The target was hydrogenase maturation protease, a bacterial enzyme that trims the large subunit of nickel-iron hydrogenases. The site combined a glycine-rich loop with neighbouring helices, forming a leucine-rich patch edged by acidic side chains.

Target sequence: MIPVSVVRPTCCESILTDLLIVGVGNLLMGDDGAGLRVIERLRGEILPEGVRLEDAGLCGLGLLDIWRGHRKVWLIDAVNVAGGCPGEVRWLPAQAVPRVERFDAHGGLEAVLTLAAELGELPEELELLAIVPEQVAPGQRLSAACARAVEAAVGMVLERLA

Starting binder, an 82-residue helical miniprotein: SEREEEAEAIVDELLYRLSRPSLERFARFLERKFRGMSEEEKRELLRRIVGILSDGSRRLARVVERLFREVEERLREERRRR

In silico complex, binder last:
């Protein structure tokens, strides 16, 4: 007879329900900081147990360590998407991340995701909450469109968590 | 030109400094991967990483090469202290 404690899926359930939400970007480059702004806003919210927030910063290489052990990961990032309007927010599969040509911005995110796939280090479930930037230029201020987008993104995250 | 090379070095240093927290996380990833690897396996890993990153950002690739050397040195120092 196997004890119920051995079958207690609470350990497996905790692992399966663990969610990491990670912001990527550069706070010094206008709208390129939008994903990090969403993380900062979420830190002020009450989140379900098992949800962690992290700031991966300018260079997404840290993702390979940050997401270790997490089955489900949501990335939040300012990215241009085909047909997207500035300020638009949408959920995308991670493989839809476009290459970034700009100096320093998310210059390596697509490459980091490619590297993770090549090394077998991708989370089982990886999604992107994409914020379409309007202005990526030196400066700490978001455009009006992206300031509204950050608030919308917070709402979309909270809705999906409910 | 010499001016262009100096500018690249300045930008590389800036990127390295601005990315420091993320690079320390990547260093931990590298340390875990290095466990049990031969020197040839480490070189092959570096070549794969640099190759992938160079498609997207040659600066990021150079930053990673620099970090790779730092990680190797840290591990050598740890072994000498034992």

At the outset, the binder's first helix laid F26 and F29 against target L61, L64 and L119, while its R25, R28 and R32 formed salt bridges with target D65. Its second helix ran along the target helix carrying A111, L115 and E118. All structures and binding effects described here, however plausible, were computed rather than measured.

## Step 1: S19L and G56A

In the S19L/G56A variant, the binder's predicted hold on the target was essentially unchanged. On helix 1, leucine rested against target L58, which serine had only grazed. On helix 2, alanine exchanged a faint contact with target G107 for one with A111. Neither mutation was kept.

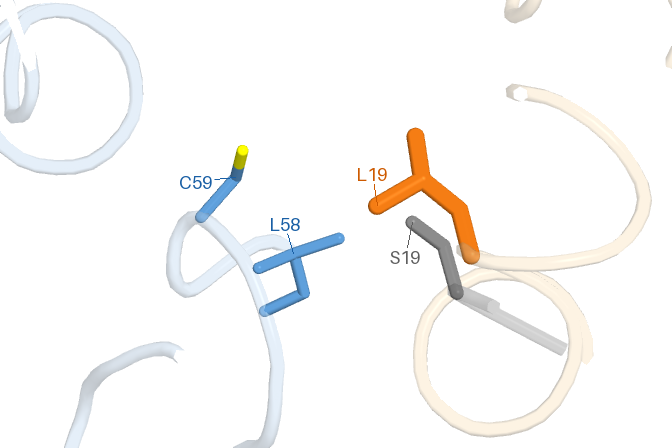
S19L beside target L58 and C59, with the old side chain gray, the new one orange and target residues blue. These views use one predicted model apiece and draw its polar contacts as dashes; some don't hold up in repeat predictions, and the text doesn't count them.

## Step 2: S19L and S22E

When S19L and S22E were introduced into the starting design, predicted binding improved, and this became the incumbent. Binder L19 lay against target L58 and C59. Binder S22 had hydrogen-bonded to the backbone of target G62; glutamate instead reached the backbone of L58 and C59 and leaned on G57. A carboxylate suits a loop with exposed amides, so E22 was the likelier contributor, although it was never tested alone.

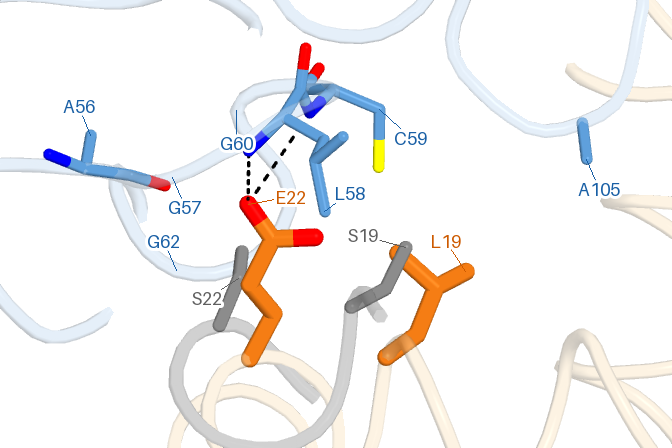
S22E and S19L at the target loop around G57, L58 and C59.

## Step 3: I52T, L53D, R59V and L60N

Here I52T, L53D, R59V and L60N were examined, and predicted binding was greatly diminished. Binder I52 had covered target T114, L115 and E118, while the other three made glancing contacts. None of the replacements held a steady contact, and the binder shifted on the target. Making this hydrophobic face of helices 2 and 3 polar probably cost both interface and internal packing.

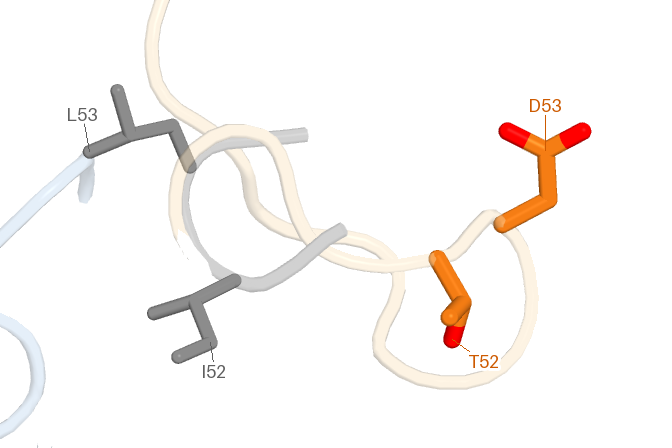
I52T and L53D, with the old binder laid onto the new pose.

## Step 4: R3S, K33Y, L45E and L53F

Together, R3S, K33Y, L45E and L53F were predicted to stabilize the complex, and all four were carried forward. On helix 2, L53 had merely brushed target A111, whereas phenylalanine engaged L61, A111 and V112, apparently filling spare hydrophobic space. Binder Y33 traded lysine's salt bridge with target E121 for contact with L119, from which binder position 45 largely withdrew. Position 3 stayed off the interface. Binder E22 also gained a hydrogen bond to the backbone of target L61, and the credit could not be divided.

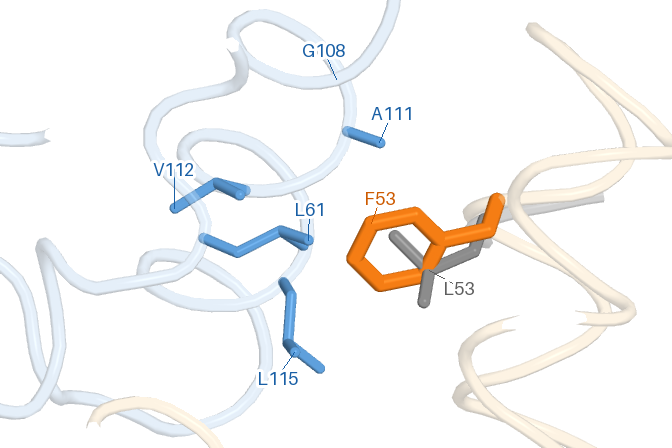
L53F among target L61, A111, V112 and L115.

## Step 5: K42R and R82Q

The K42R/R82Q variant came out as affinity-preserving in the prediction. Neither position, on helix 2 and at the binder's C terminus, engaged the target before or after. Binder E22 lost some packing against the target loop without evident cost, and the incumbent stayed.

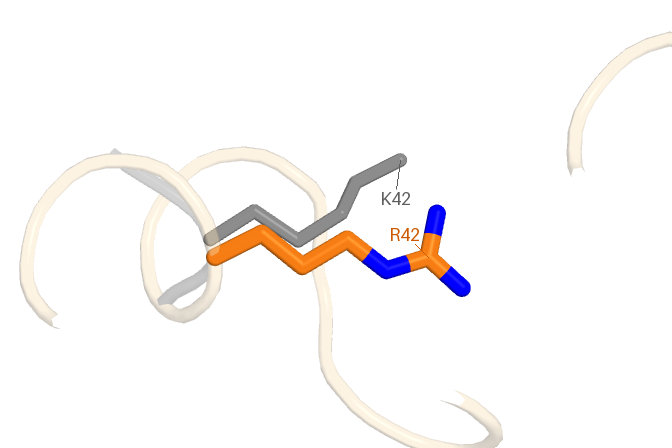
K42R, with no target residue close enough to draw.

## Step 6: F26M and I52Y

With F26M and I52Y, the binder's modelled hold was far weaker. Binder F26 had spanned target L61 and L115, but methionine reached only L61. Tyrosine kept all of isoleucine's target neighbours, and binder L15 lost contact with target A105. Losing the bridging ring was a plausible cause, though the bulkier tyrosine may also have fitted poorly.

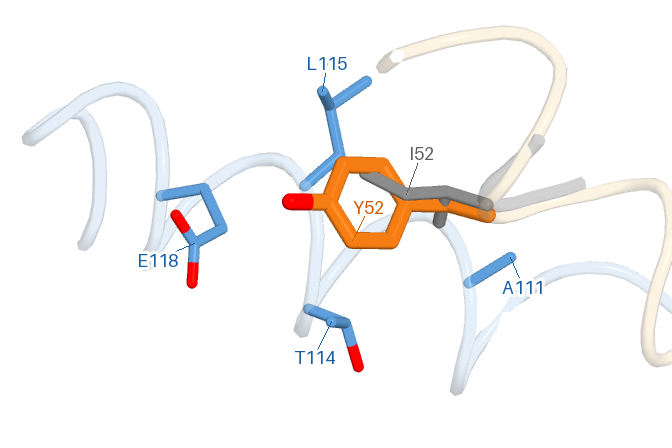
I52Y against target A111, T114, L115 and E118.

## Step 7: E22D and R25K

When E22D and R25K entered the incumbent, predicted binding declined sharply, and the binder could not be placed reliably. Its E22 had hydrogen-bonded along the target backbone from L58 to L61, and its R25 had paired with target D65 while lying against G62 and I66. Both mutations preserved charge, which suggested that reach and geometry mattered at one or both positions.

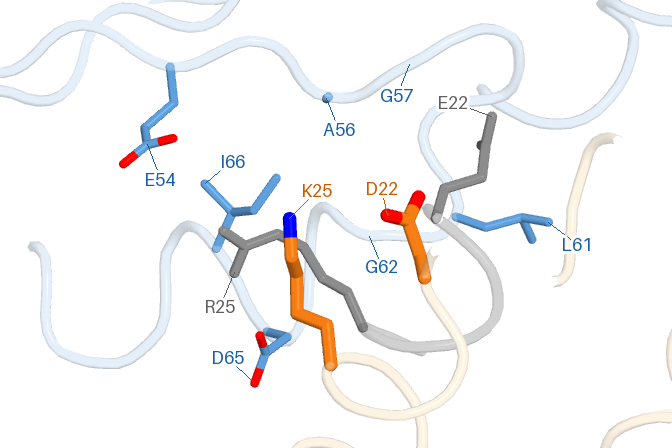
E22D and R25K overlaid on the earlier pose, near target G57, L61, G62 and D65.

## Step 8: R25L, F26M, E45M and F53W

This step examined R25L, F26M, E45M and F53W, which severely reduced computed binding. No dependable complex emerged to show the new contacts. Leucine could not replace the salt bridge to target D65, F26M again removed a bridging ring, and tryptophan may have been too large for the space by target L61, A111 and V112.

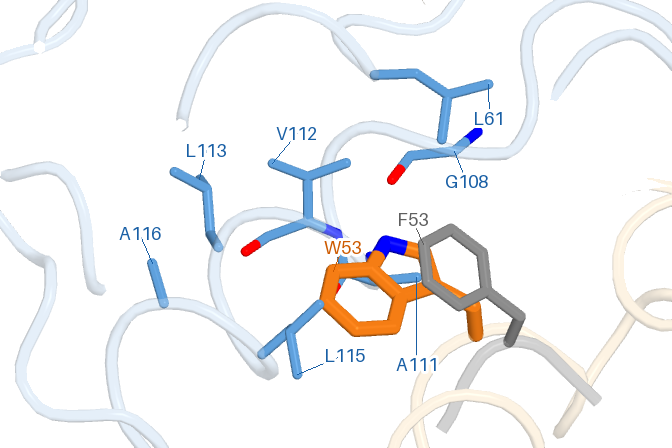
F53W overlaid on the earlier pose, among target L61, A111, V112 and L115.

## Step 9: L15F and R25D

The predicted outcome of L15F and R25D was a strongly destabilized complex, with the binder's position uncertain. Binder L15 had rested on target A105. Aspartate at binder position 25 would face target D65 near E54, turning attraction into repulsion. That seemed the likelier problem, though L15F could not be cleared.

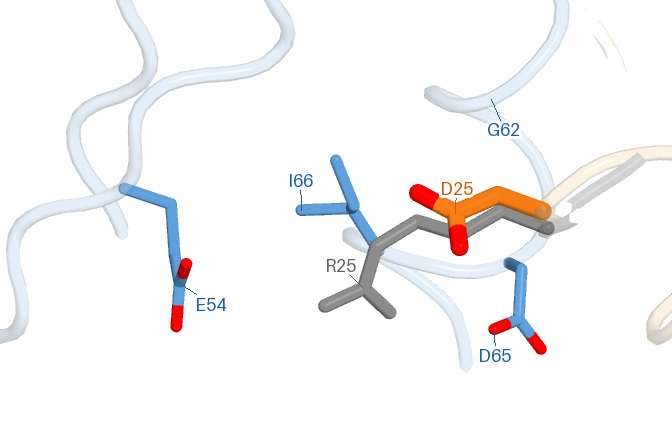
R25D near target E54, G62, D65 and I66.

## Step 10: D55A and F68L

The D55A/F68L variant was predicted to be affinity-enhancing and became the incumbent. Neither position, on helices 2 and 3 respectively, made steady contact with the target before or after. Elsewhere, binder L15 lost target A105 and binder I52 lost target E118, so the contacts did not explain the gain. An effect within the binder was possible, since alanine favors a helix more than aspartate does.

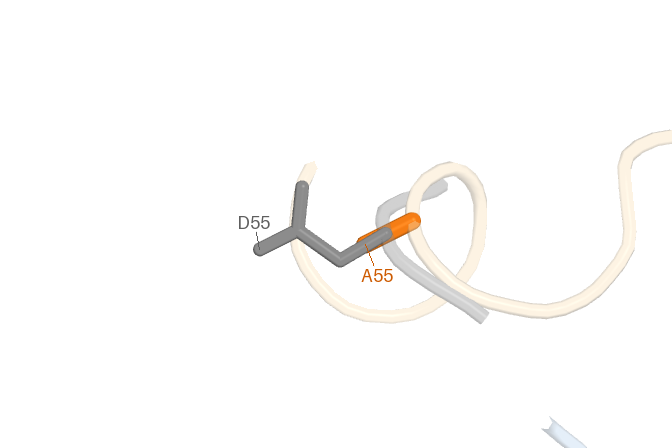
D55A, with no target residue close enough to draw.

## Step 11: K42R and G56A

In the K42R/G56A variant, the predicted hold was much weaker, and no trustworthy arrangement was found. Binder K42 had been off the interface, and G56 had only skimmed target H106. Each mutation had appeared in a neutral pair on an earlier design, and the contacts offered no explanation for this loss.

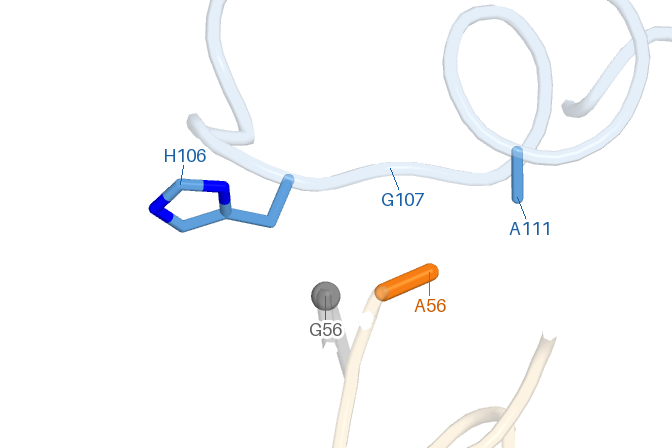
G56A overlaid on the earlier pose, near target H106, G107 and A111.

## Step 12: R28L, R32Q, F53M and L60E

When R28L, R32Q, F53M and L60E were introduced, expected binding fell steeply, leaving the binder without a well-defined position. Binder R28 and R32 had both paired with target D65, and F53 had occupied the hydrophobic patch. L60E, on helix 3, also put a charge where leucine had approached target L61. Any of these changes could have contributed.

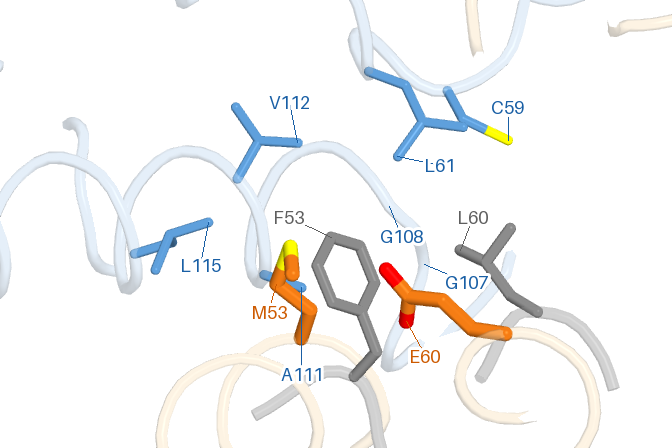
L60E and F53M overlaid on the earlier pose, near target L61, G107, A111 and V112.

## Step 13: R28K and F29I

Next came R28K and F29I, which greatly diminished predicted binding and left the interface unresolved. Binder F29 had stretched across target L64, D65, L119 and E121, a span that the shorter, branched isoleucine probably could not cover. Lysine retained the charge facing target D65 but lacked arginine's broad hydrogen-bonding group.

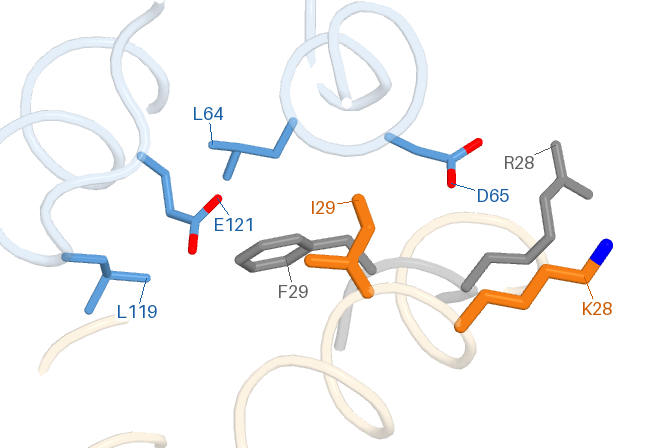
F29I and R28K overlaid on the earlier pose, beside target L64, D65, L119 and E121.

## Step 14: L23M, R28A, I49V and L60H

The combination of L23M, R28A, I49V and L60H markedly destabilized the modelled complex. Binder H60 gained a hydrogen bond to the backbone of target H106, and binder V49 still met target L115. However, R28A removed a salt bridge to target D65, and L23M loosened the contact with target L61. The gain at the edge apparently could not offset these more central losses.

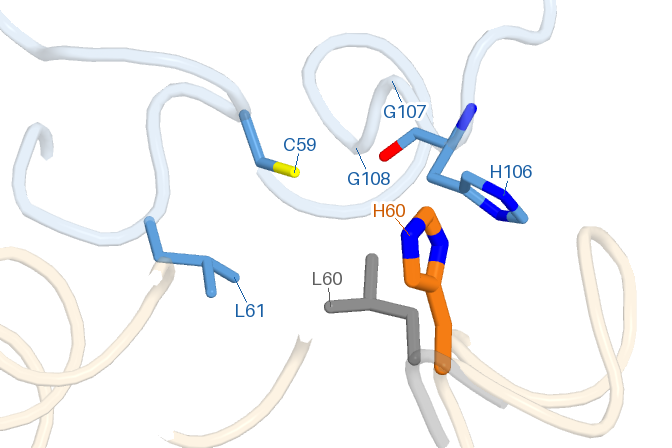
L60H near target L61, H106, G107 and G108.

## Step 15: E22D, F29Y, R48K and A55L

The variant carrying E22D, F29Y, R48K and A55L was computed to be strongly affinity-lowering. Binder D22 kept the hydrogen bond to the backbone of target L58 but lost those to C59, G60 and L61, consistent with its shorter reach. R48K gave up the salt bridge to target E118. Binder Y29 retained phenylalanine's partners and L55 only grazed target R99, so the lost polar contacts were the likeliest explanation.

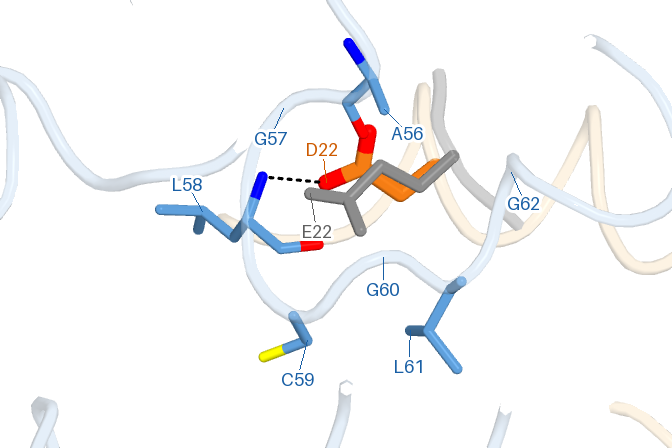
E22D at the target loop from A56 to G62.

## Step 16: S54A and G56A

With S54A and G56A, both on helix 2, the predicted hold was about the same, and the incumbent remained. Binder position 54 stayed off the interface, while its A56 settled against target G107 in place of glycine's slight contact with H106. Alanine could evidently fit here, which argued against a simple clash in step 11.

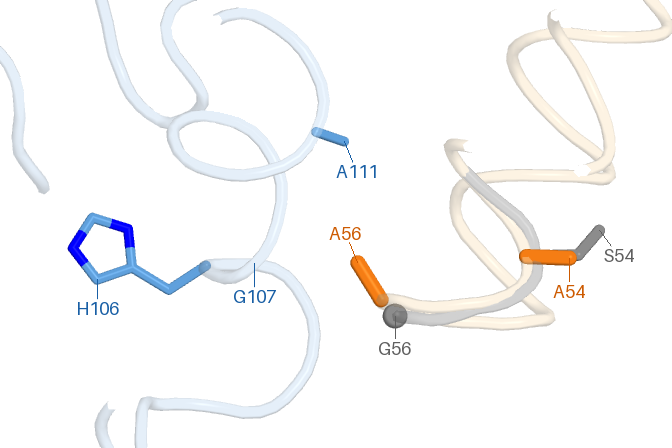
G56A and S54A near target H106, G107 and A111.

## Step 17: F29L, R32L, E45L and R48E

When F29L, R32L, E45L and R48E were introduced, predicted binding declined drastically, and no reliable placement remained. The mutations shrank the side chain covering target L64 and L119, removed an arginine paired with target D65, and reversed the charge facing target E118. Poorer packing and repulsion were both plausible, but could not be separated.

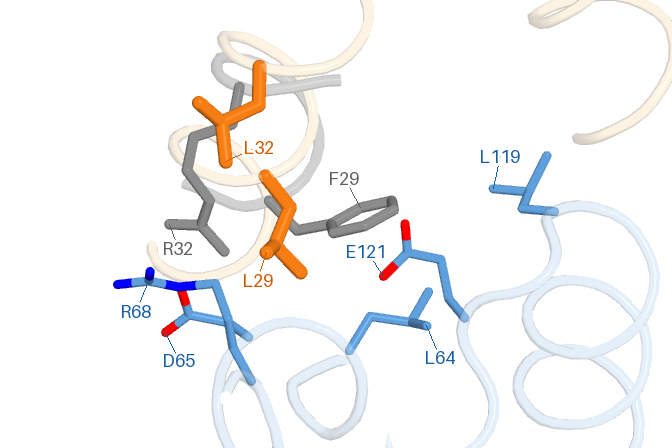
F29L and R32L overlaid on the earlier pose, near target L64, D65, R68 and L119.

## The final design and what the target favors

The best design was that of step 10, predicted to bind far better than the start. It carried R3S, S19L, S22E, K33Y, L45E, L53F, D55A and F68L.

Final sequence: SESEEEAEAIVDELLYRLLRPELERFARFLERYFRGMSEEEKREELRRIVGIFSAGSRRLARVVERLLREVEERLREERRRR

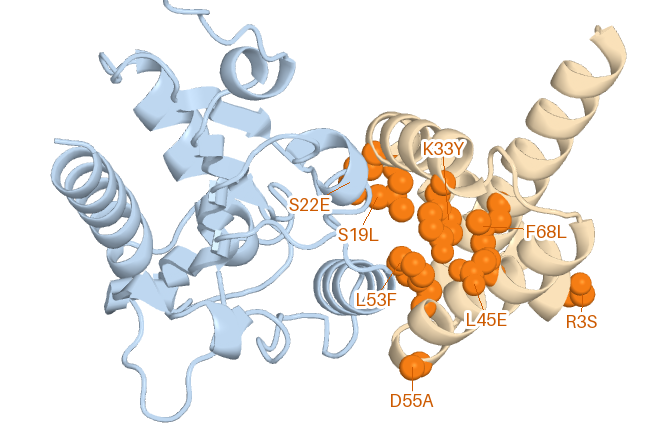
The final complex, with the target pale blue, the binder pale orange and side chains that differ from the start as orange spheres.

The predictions favored glutamate at binder position 22, long enough to hydrogen-bond along the target backbone from L58 to L61, flanked by binder leucines 18, 19 and 23. Over the hydrophobic patch, they favored phenylalanines at binder positions 26, 29 and 53, supported by Y33, I49 and I52. At the acidic rim they favored arginines, with binder R25, R28 and R32 around target D65 and binder R48 opposite target E118.

They disfavored variants that shortened binder E22, replaced those arginines (even with lysine), exchanged the phenylalanines or made positions 52 and 53 polar. Because mutations always came in groups, these preferences remain inferences, but together they point to a binder that reaches the loop backbone, fills the hydrophobic patch and keeps positive charge facing target D65 and E118.